How does a small helical protein hold on to a surface where greasy patches are interleaved with charges and exposed backbone? That is the problem posed by this site on the GreA/GreB transcription elongation factor C-terminal domain-containing protein from Candidatus Wildermuthbacteria. All structures here are modelled, and their consequences for binding are estimates that no experiment has checked.

Target sequence: MEKVDNYTQNQSPVVDIGVKIEIEVNGEPQIWEIVGPGKSDILNGKISCTAPLIQCLLGRKRGEVVDSRIVGRSIKVTIRDILFSSGNMD

Starting binder, a three-helix, 70-residue design: SEEERREAFDRLLEEIYRELKRRFEEYRKRNPGRDDPQTREIARLFKKIEKAKDRRERRRLIIKLIAVPN

Structure prediction before any mutation:
Amino acid sequence: MEKVDNYTQNQSPVVDIGVKIEIEVNGEPQIWEIVGPGKSDILNGKISCTAPLIQCLLGRKRGEVVDSRIVGRSIKVTIRDILFSSGNMD
Amino acid sequence: SEEERREAFDRLLEEIYRELKRRFEEYRKRNPGRDDPQTREIARLFKKIEKAKDRRERRRLIIKLIAVPN
Repeated sequence: MEKVDNYTQNQSPVVDIGVKIEIEVNGEPQIWEIVGPGKSDILNGKISCTAPLIQCLLGRKRGEVVDSRIVGRSIKVTIRDILFSSGNMD
Repeated sequence: SEEERREAFDRLLEEIYRELKRRFEEYRKRNPGRDDPQTREIARLFKKIEKAKDRRERRRLIIKLIAVPN
């Protein structure tokens, strides 16, 4: 009963298309807005949901730590916060 | 120390950057003339990294590079 799953996705933010995530990559802060395929704008922080690193984060919640492998190297990503994007519709 | 961790991370990022750049250059060689938006965006990011003003900006940009679909 204390499990949080599908019931809390709409009420508790999870990493998904349409949110901004505040993360740390090996301690370095980043702010990414997750967008749909073909809508990326990497220099402005809009990252496609199809990116391998984002795929590892989908469905995760604030506070989770994810180890990802990039070109054979381990990169630690900490999800600091998940915010709904106010400009997502635009 | 914190400086040692930062230097180790910078070394890690440079290794990743070098490999991603190698892979992208191979991709461009095998796909000459490809001019889709994603390829242009990745090329622009590599150019920004090479022109970064300091190590903090370079680090920030390389982290964005690792978020790119490969």

Each variant is built on, and compared with, the best design so far, called the template. Residues belong to the binder unless marked as the target's.

Is I16F/L20F/R59H predicted to strengthen or weaken the complex?

Result: Weaken it greatly. In the template, helix 1 residues I16 and L20 share target V71, while R59 on helix 3 forms a salt bridge with target E28. The variant has no reliable modelled pose. The rings may be too bulky, and histidine is shorter than arginine and mostly uncharged, but these effects cannot be separated.

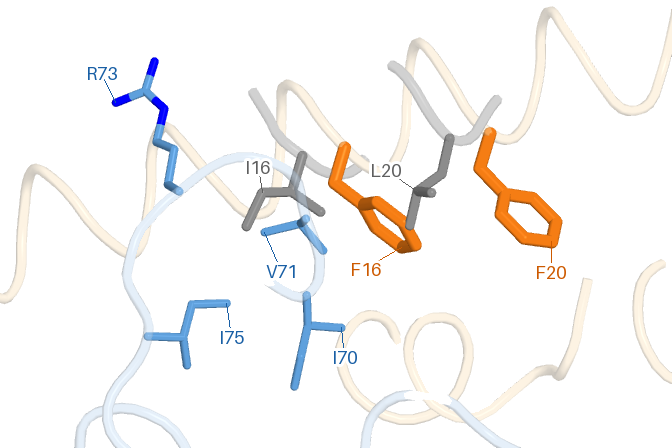
I16F and L20F near target I70, V71, R73 and I75, with old side chains gray, new ones orange and target residues blue. Each close-up shows one of several predicted models, with close polar atoms joined by dashes; some don't hold up in repeat predictions, and the text doesn't count them.

Does I66A leave predicted binding intact?

Result: No, it impairs it. I66 on helix 3 rests against target I70, which alanine hardly reaches. New contacts appear elsewhere, but I16 loses target I75 and E41 loses its hydrogen bond to target S40, so the cost may come from a shifted fit.

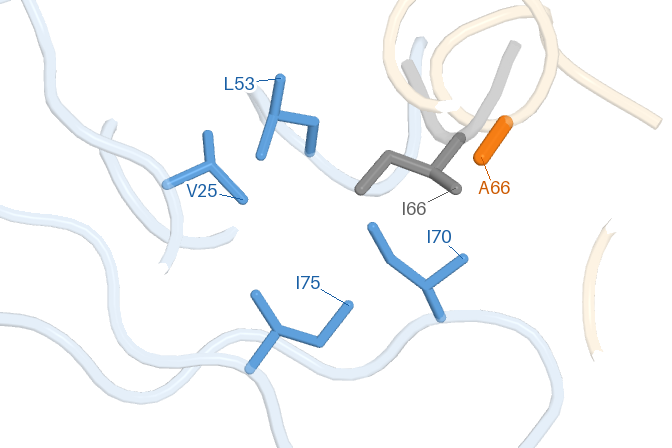
I66A with target V25, L53, I70 and I75.

Would I16V/E41Y/I66L be expected to raise or lower binding?

Result: Lower it, most likely. The shorter V16 lets go of target I75, and L66 touches that residue instead of target I70. On helix 2, Y41 gives up the hydrogen bond to target S40 but adds packing and a backbone hydrogen bond at target L43. The rearranged hydrophobic contacts may outweigh that gain.

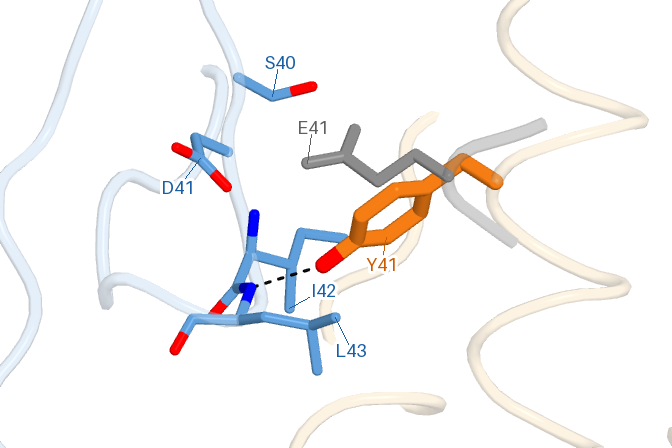
E41Y beside target S40, D41, I42 and L43.

Is E15Q/I66V/A67S favourable or unfavourable for predicted binding?

Result: Strongly unfavourable, and the model finds no convincing placement. Glutamine cannot keep the salt bridge from E15 to target R73, valine shortens the side chain facing target I70, and serine brings a hydroxyl to where A67 meets target W32 and I47. Any of these could contribute.

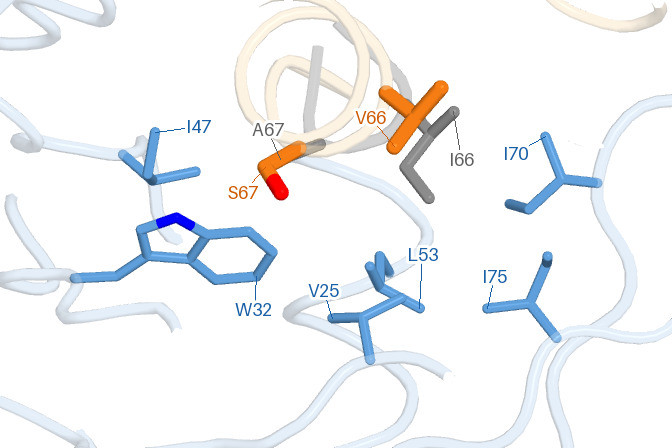
A67S and I66V, overlaid on the template's pose, with target W32, I47, I70 and I75.

Would you expect Q38E/E41Q to destabilise the complex?

Result: No, it is likely stabilised, and this variant becomes the template. E41 sits close to the like charge of target D41. Q41 removes that charge while hydrogen-bonding to the backbone of target S40 and I42. Position 38, also on helix 2, goes from no steady contact to grazing target S40. Relief of repulsion is plausible, though neither mutation is tested alone.

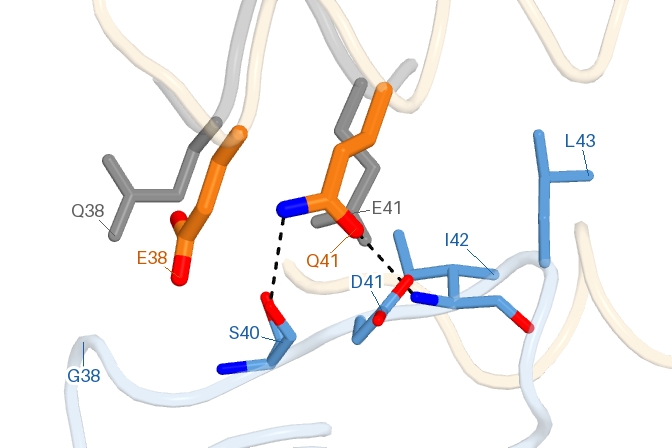
E41Q and Q38E near target S40, D41 and I42.

Does L20Y/I62L strengthen or weaken the modelled complex?

Result: Weakens it. Y20 extends leucine's contact with target V71 to target I70, while position 62 on helix 3 stays off the target. I66 loses target I70, K64 its hydrogen bond to the backbone of target L43, and P69 its contact with target A51. The ring may be displacing helix 3.

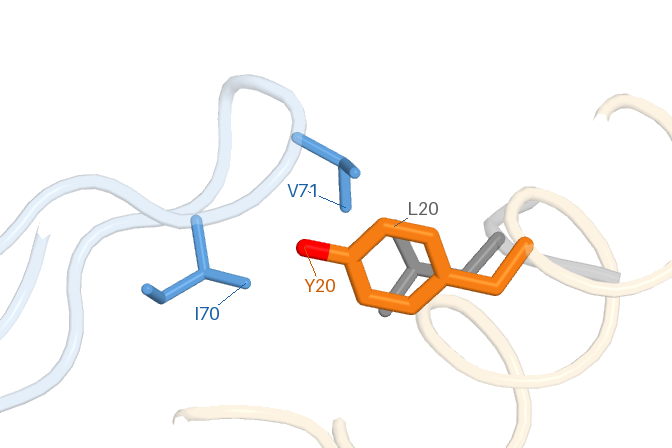
L20Y beside target I70 and V71.

Is binding predicted to remain intact with K48A?

Result: Yes, and it improves, giving a new template. K48 on helix 2 leans on target L43, which alanine only brushes. Meanwhile Q41 gains a hydrogen bond to target S40, K64 meets target I42, and A67 meets target L53. Removing a long, charged side chain from beside a leucine may let the binder settle better.

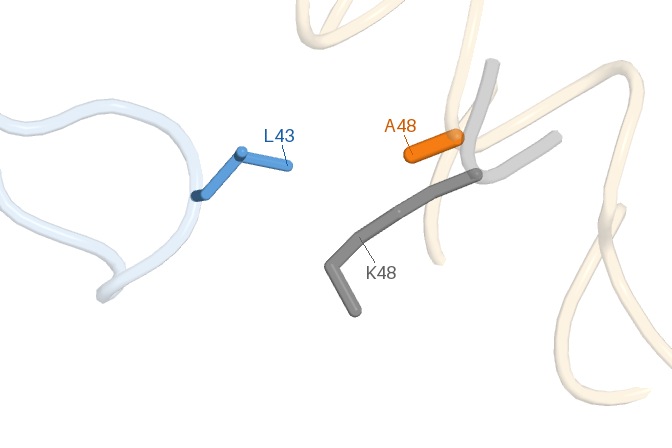
K48A beside target L43.

Relative to this template, should K64Y raise or lower predicted binding?

Result: Neither, most likely, so the template stays. K64 on helix 3 touches target I42 and hydrogen-bonds to the backbone of target L43. Tyrosine trades that bond for broader packing across target W32, I42, L43 and G45, while I63 and A67 lose hydrophobic contacts. Gains and losses appear to cancel.

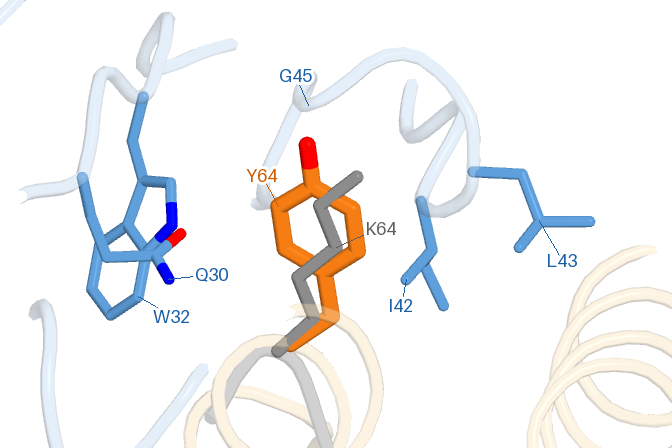
K64Y among target Q30, W32, I42, L43 and G45.

Does the model find I62L alone favourable or unfavourable for binding?

Result: Neither; it looks neutral and is not kept. Neither isomer has a steady target contact, and the loss of the salt bridge from R59 to target E28 carries no evident cost. This points to L20Y as the likelier culprit in the earlier pair.

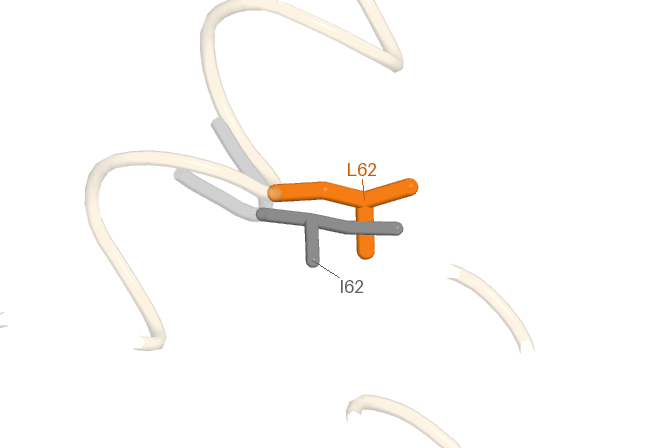
I62L, with no target residue near enough to draw.

Would T39V/I62L/I66A be expected to destabilise the complex?

Result: No, it is likely stabilised, and all three mutations enter the template. Positions 39 (helix 2) and 62 make no steady target contact before or after, and A66 again barely reaches target I70. K64 gains packing on target W32 and a hydrogen bond to the backbone of target I42. Since I66A hurts the starting design and I62L alone is neutral, T39V or the changed context may matter; the contacts do not settle it.

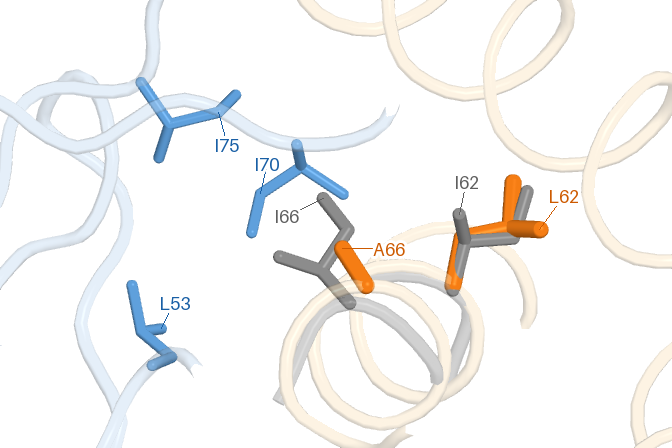
I66A and I62L with target L53, I70 and I75.

Is E38L/Q41E predicted to strengthen or weaken the complex?

Result: Weaken it. Position 38 stays marginal with either side chain. E41 makes more contacts than glutamine, including a hydrogen bond to target S40, but returns a negative charge to the vicinity of target D41. A67 also loses a backbone hydrogen bond with target L53. Repulsion again fits, although position 38 changes too.

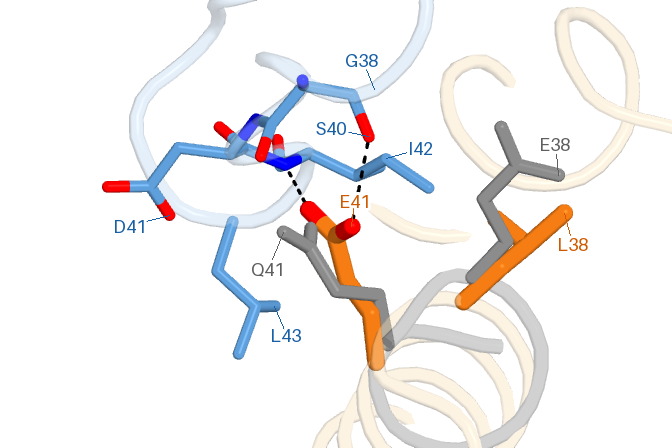
Q41E and E38L near target S40, D41 and I42.

Does V68I leave computed binding intact?

Result: Yes, essentially untouched, and the template keeps valine. In the binder's C-terminal tail, both branched side chains lie against target I42, and the extra carbon finds no new partner.

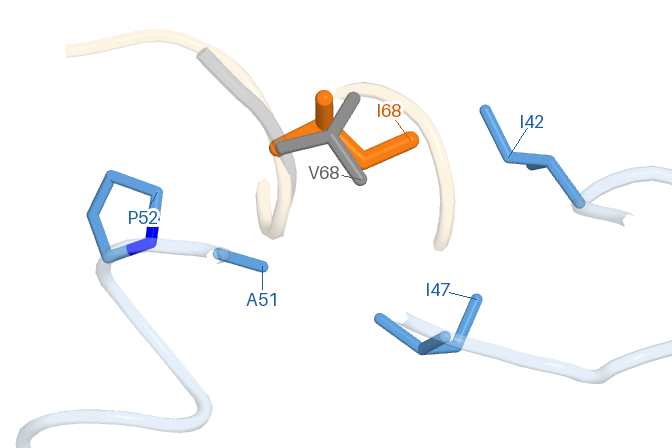
V68I with target I42, I47, A51 and P52.

Would R5Y/F9W/A48E be expected to raise or lower binding?

Result: Lower it sharply, most likely. On helix 1, Y5 keeps arginine's hydrogen bond to the backbone of target N26 but loses the salt bridge to target E28. W9 also leaves target E28, reaching target I75 instead, and E48 puts a charged side chain back against target L43. All three are suspects.

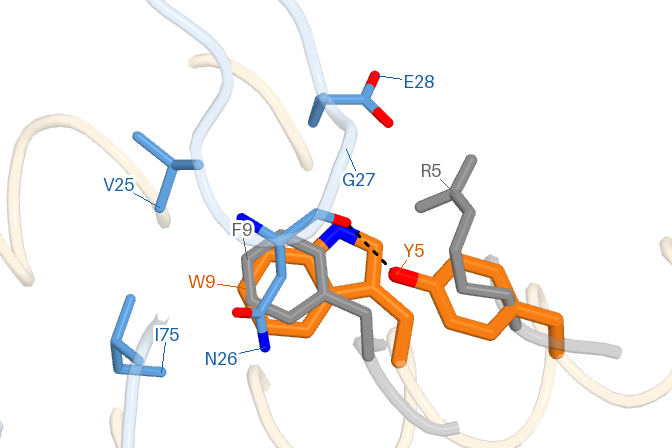
F9W and R5Y near target V25, N26, E28 and I75.

Is R5Q/F9Y/L12H predicted to be favourable or unfavourable for binding?

Result: Very unfavourable. Q5 has none of arginine's steady contacts, Y9 keeps target N26 but loses target V25 and E28, and H12 merely grazes target S74 where leucine lies against target R73 and I75. Losing a positive charge and making two hydrophobic residues more polar appears to loosen this end of helix 1.

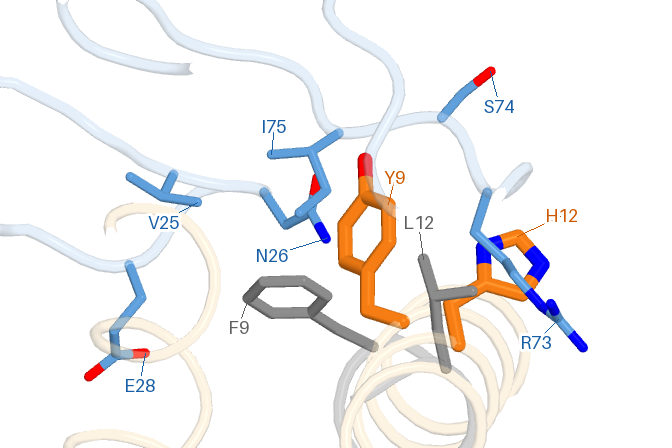
F9Y and L12H near target V25, N26, E28, R73 and I75.

Would you expect R6E/R44P/I63M to destabilise the complex?

Result: Yes, probably severely; no dependable pose emerges. R6E turns a salt-bridge partner of target E28 into a like charge. R44 barely meets the target, but proline may disrupt helix 2. Flexible methionine replaces I63, which nestles among target V25, E28, Q30 and W32. The blame cannot be apportioned.

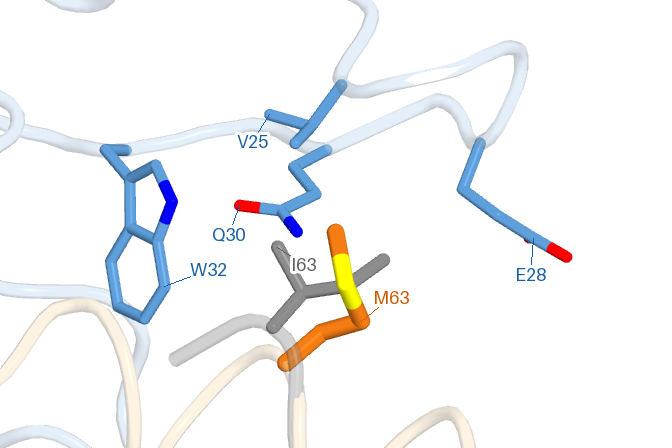
I63M with target V25, E28, Q30 and W32.

Does E38F/A66I strengthen or weaken the complex in the model?

Result: Does neither, and the template stands. F38 is as peripheral as glutamate, just skimming target I42. I66 restores packing on target I70 and adds target I75, while P69 loses target P52. Filling this space brings no net gain in this pairing.

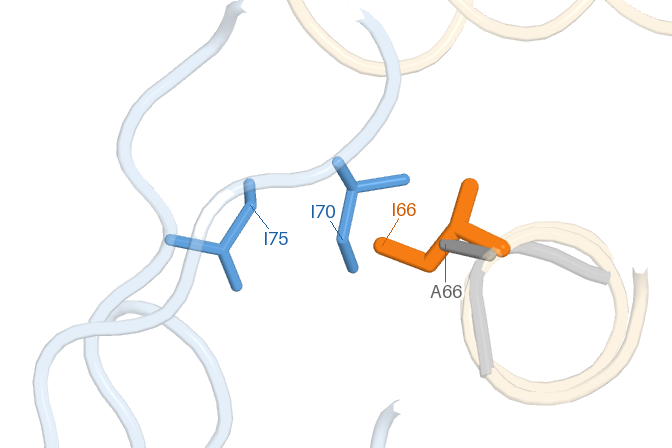
A66I beside target I70 and I75.

Does V68G/P69V leave predicted binding intact?

Result: No, it impairs it. V68 covers target I42, and P69 rests on target A51 and P52; their replacements only skim this surface. Losing a hydrophobic side chain and proline's rigidity together probably loosens the tail.

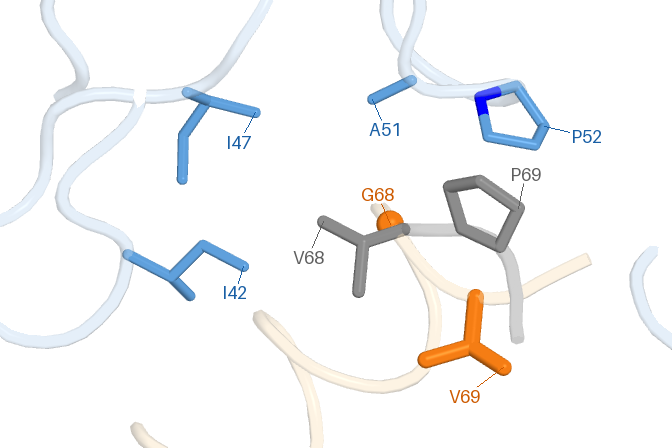
V68G and P69V near target I42, I47, A51 and P52.

The best design overall carries Q38E/T39V/E41Q/K48A/I62L/I66A. Its modelled interface is confident, and it is predicted to bind far better than the start.

Final binder: SEEERREAFDRLLEEIYRELKRRFEEYRKRNPGRDDPEVRQIARLFKAIEKAKDRRERRRLLIKLAAVPN

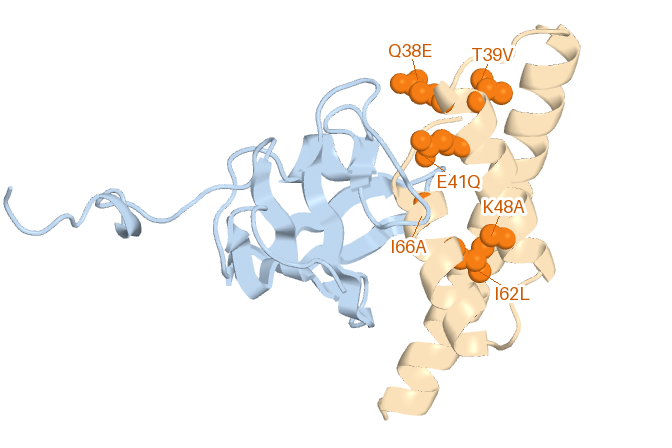
The final complex, with the target pale blue, the binder pale orange and side chains that differ from the start as orange spheres.

What does this target want from a binder? On helix 1, the predictions favor R5 and R6 facing target E28, F9 on target V25, and E15 paired with target R73. Aliphatic L12, I16 and L20 cover the patch around target V71 and I75. On helix 2, they favor neutral, hydrogen-bonding Q41 near target D41 and a small residue at 48. Helix 3 and the tail supply I63 and A67 at target W32, lysine or tyrosine at 64, a branched hydrophobe at 68 and proline at 69. The preferred size at 66 depends on context.

The predictions argue against acids near target E28 or D41, aromatic rings at 16 and 20, more polar residues at 9, 12 and 67, proline within helix 2, and a floppier tail. Most of these warnings come from combined mutations, so they apply less certainly to any single position.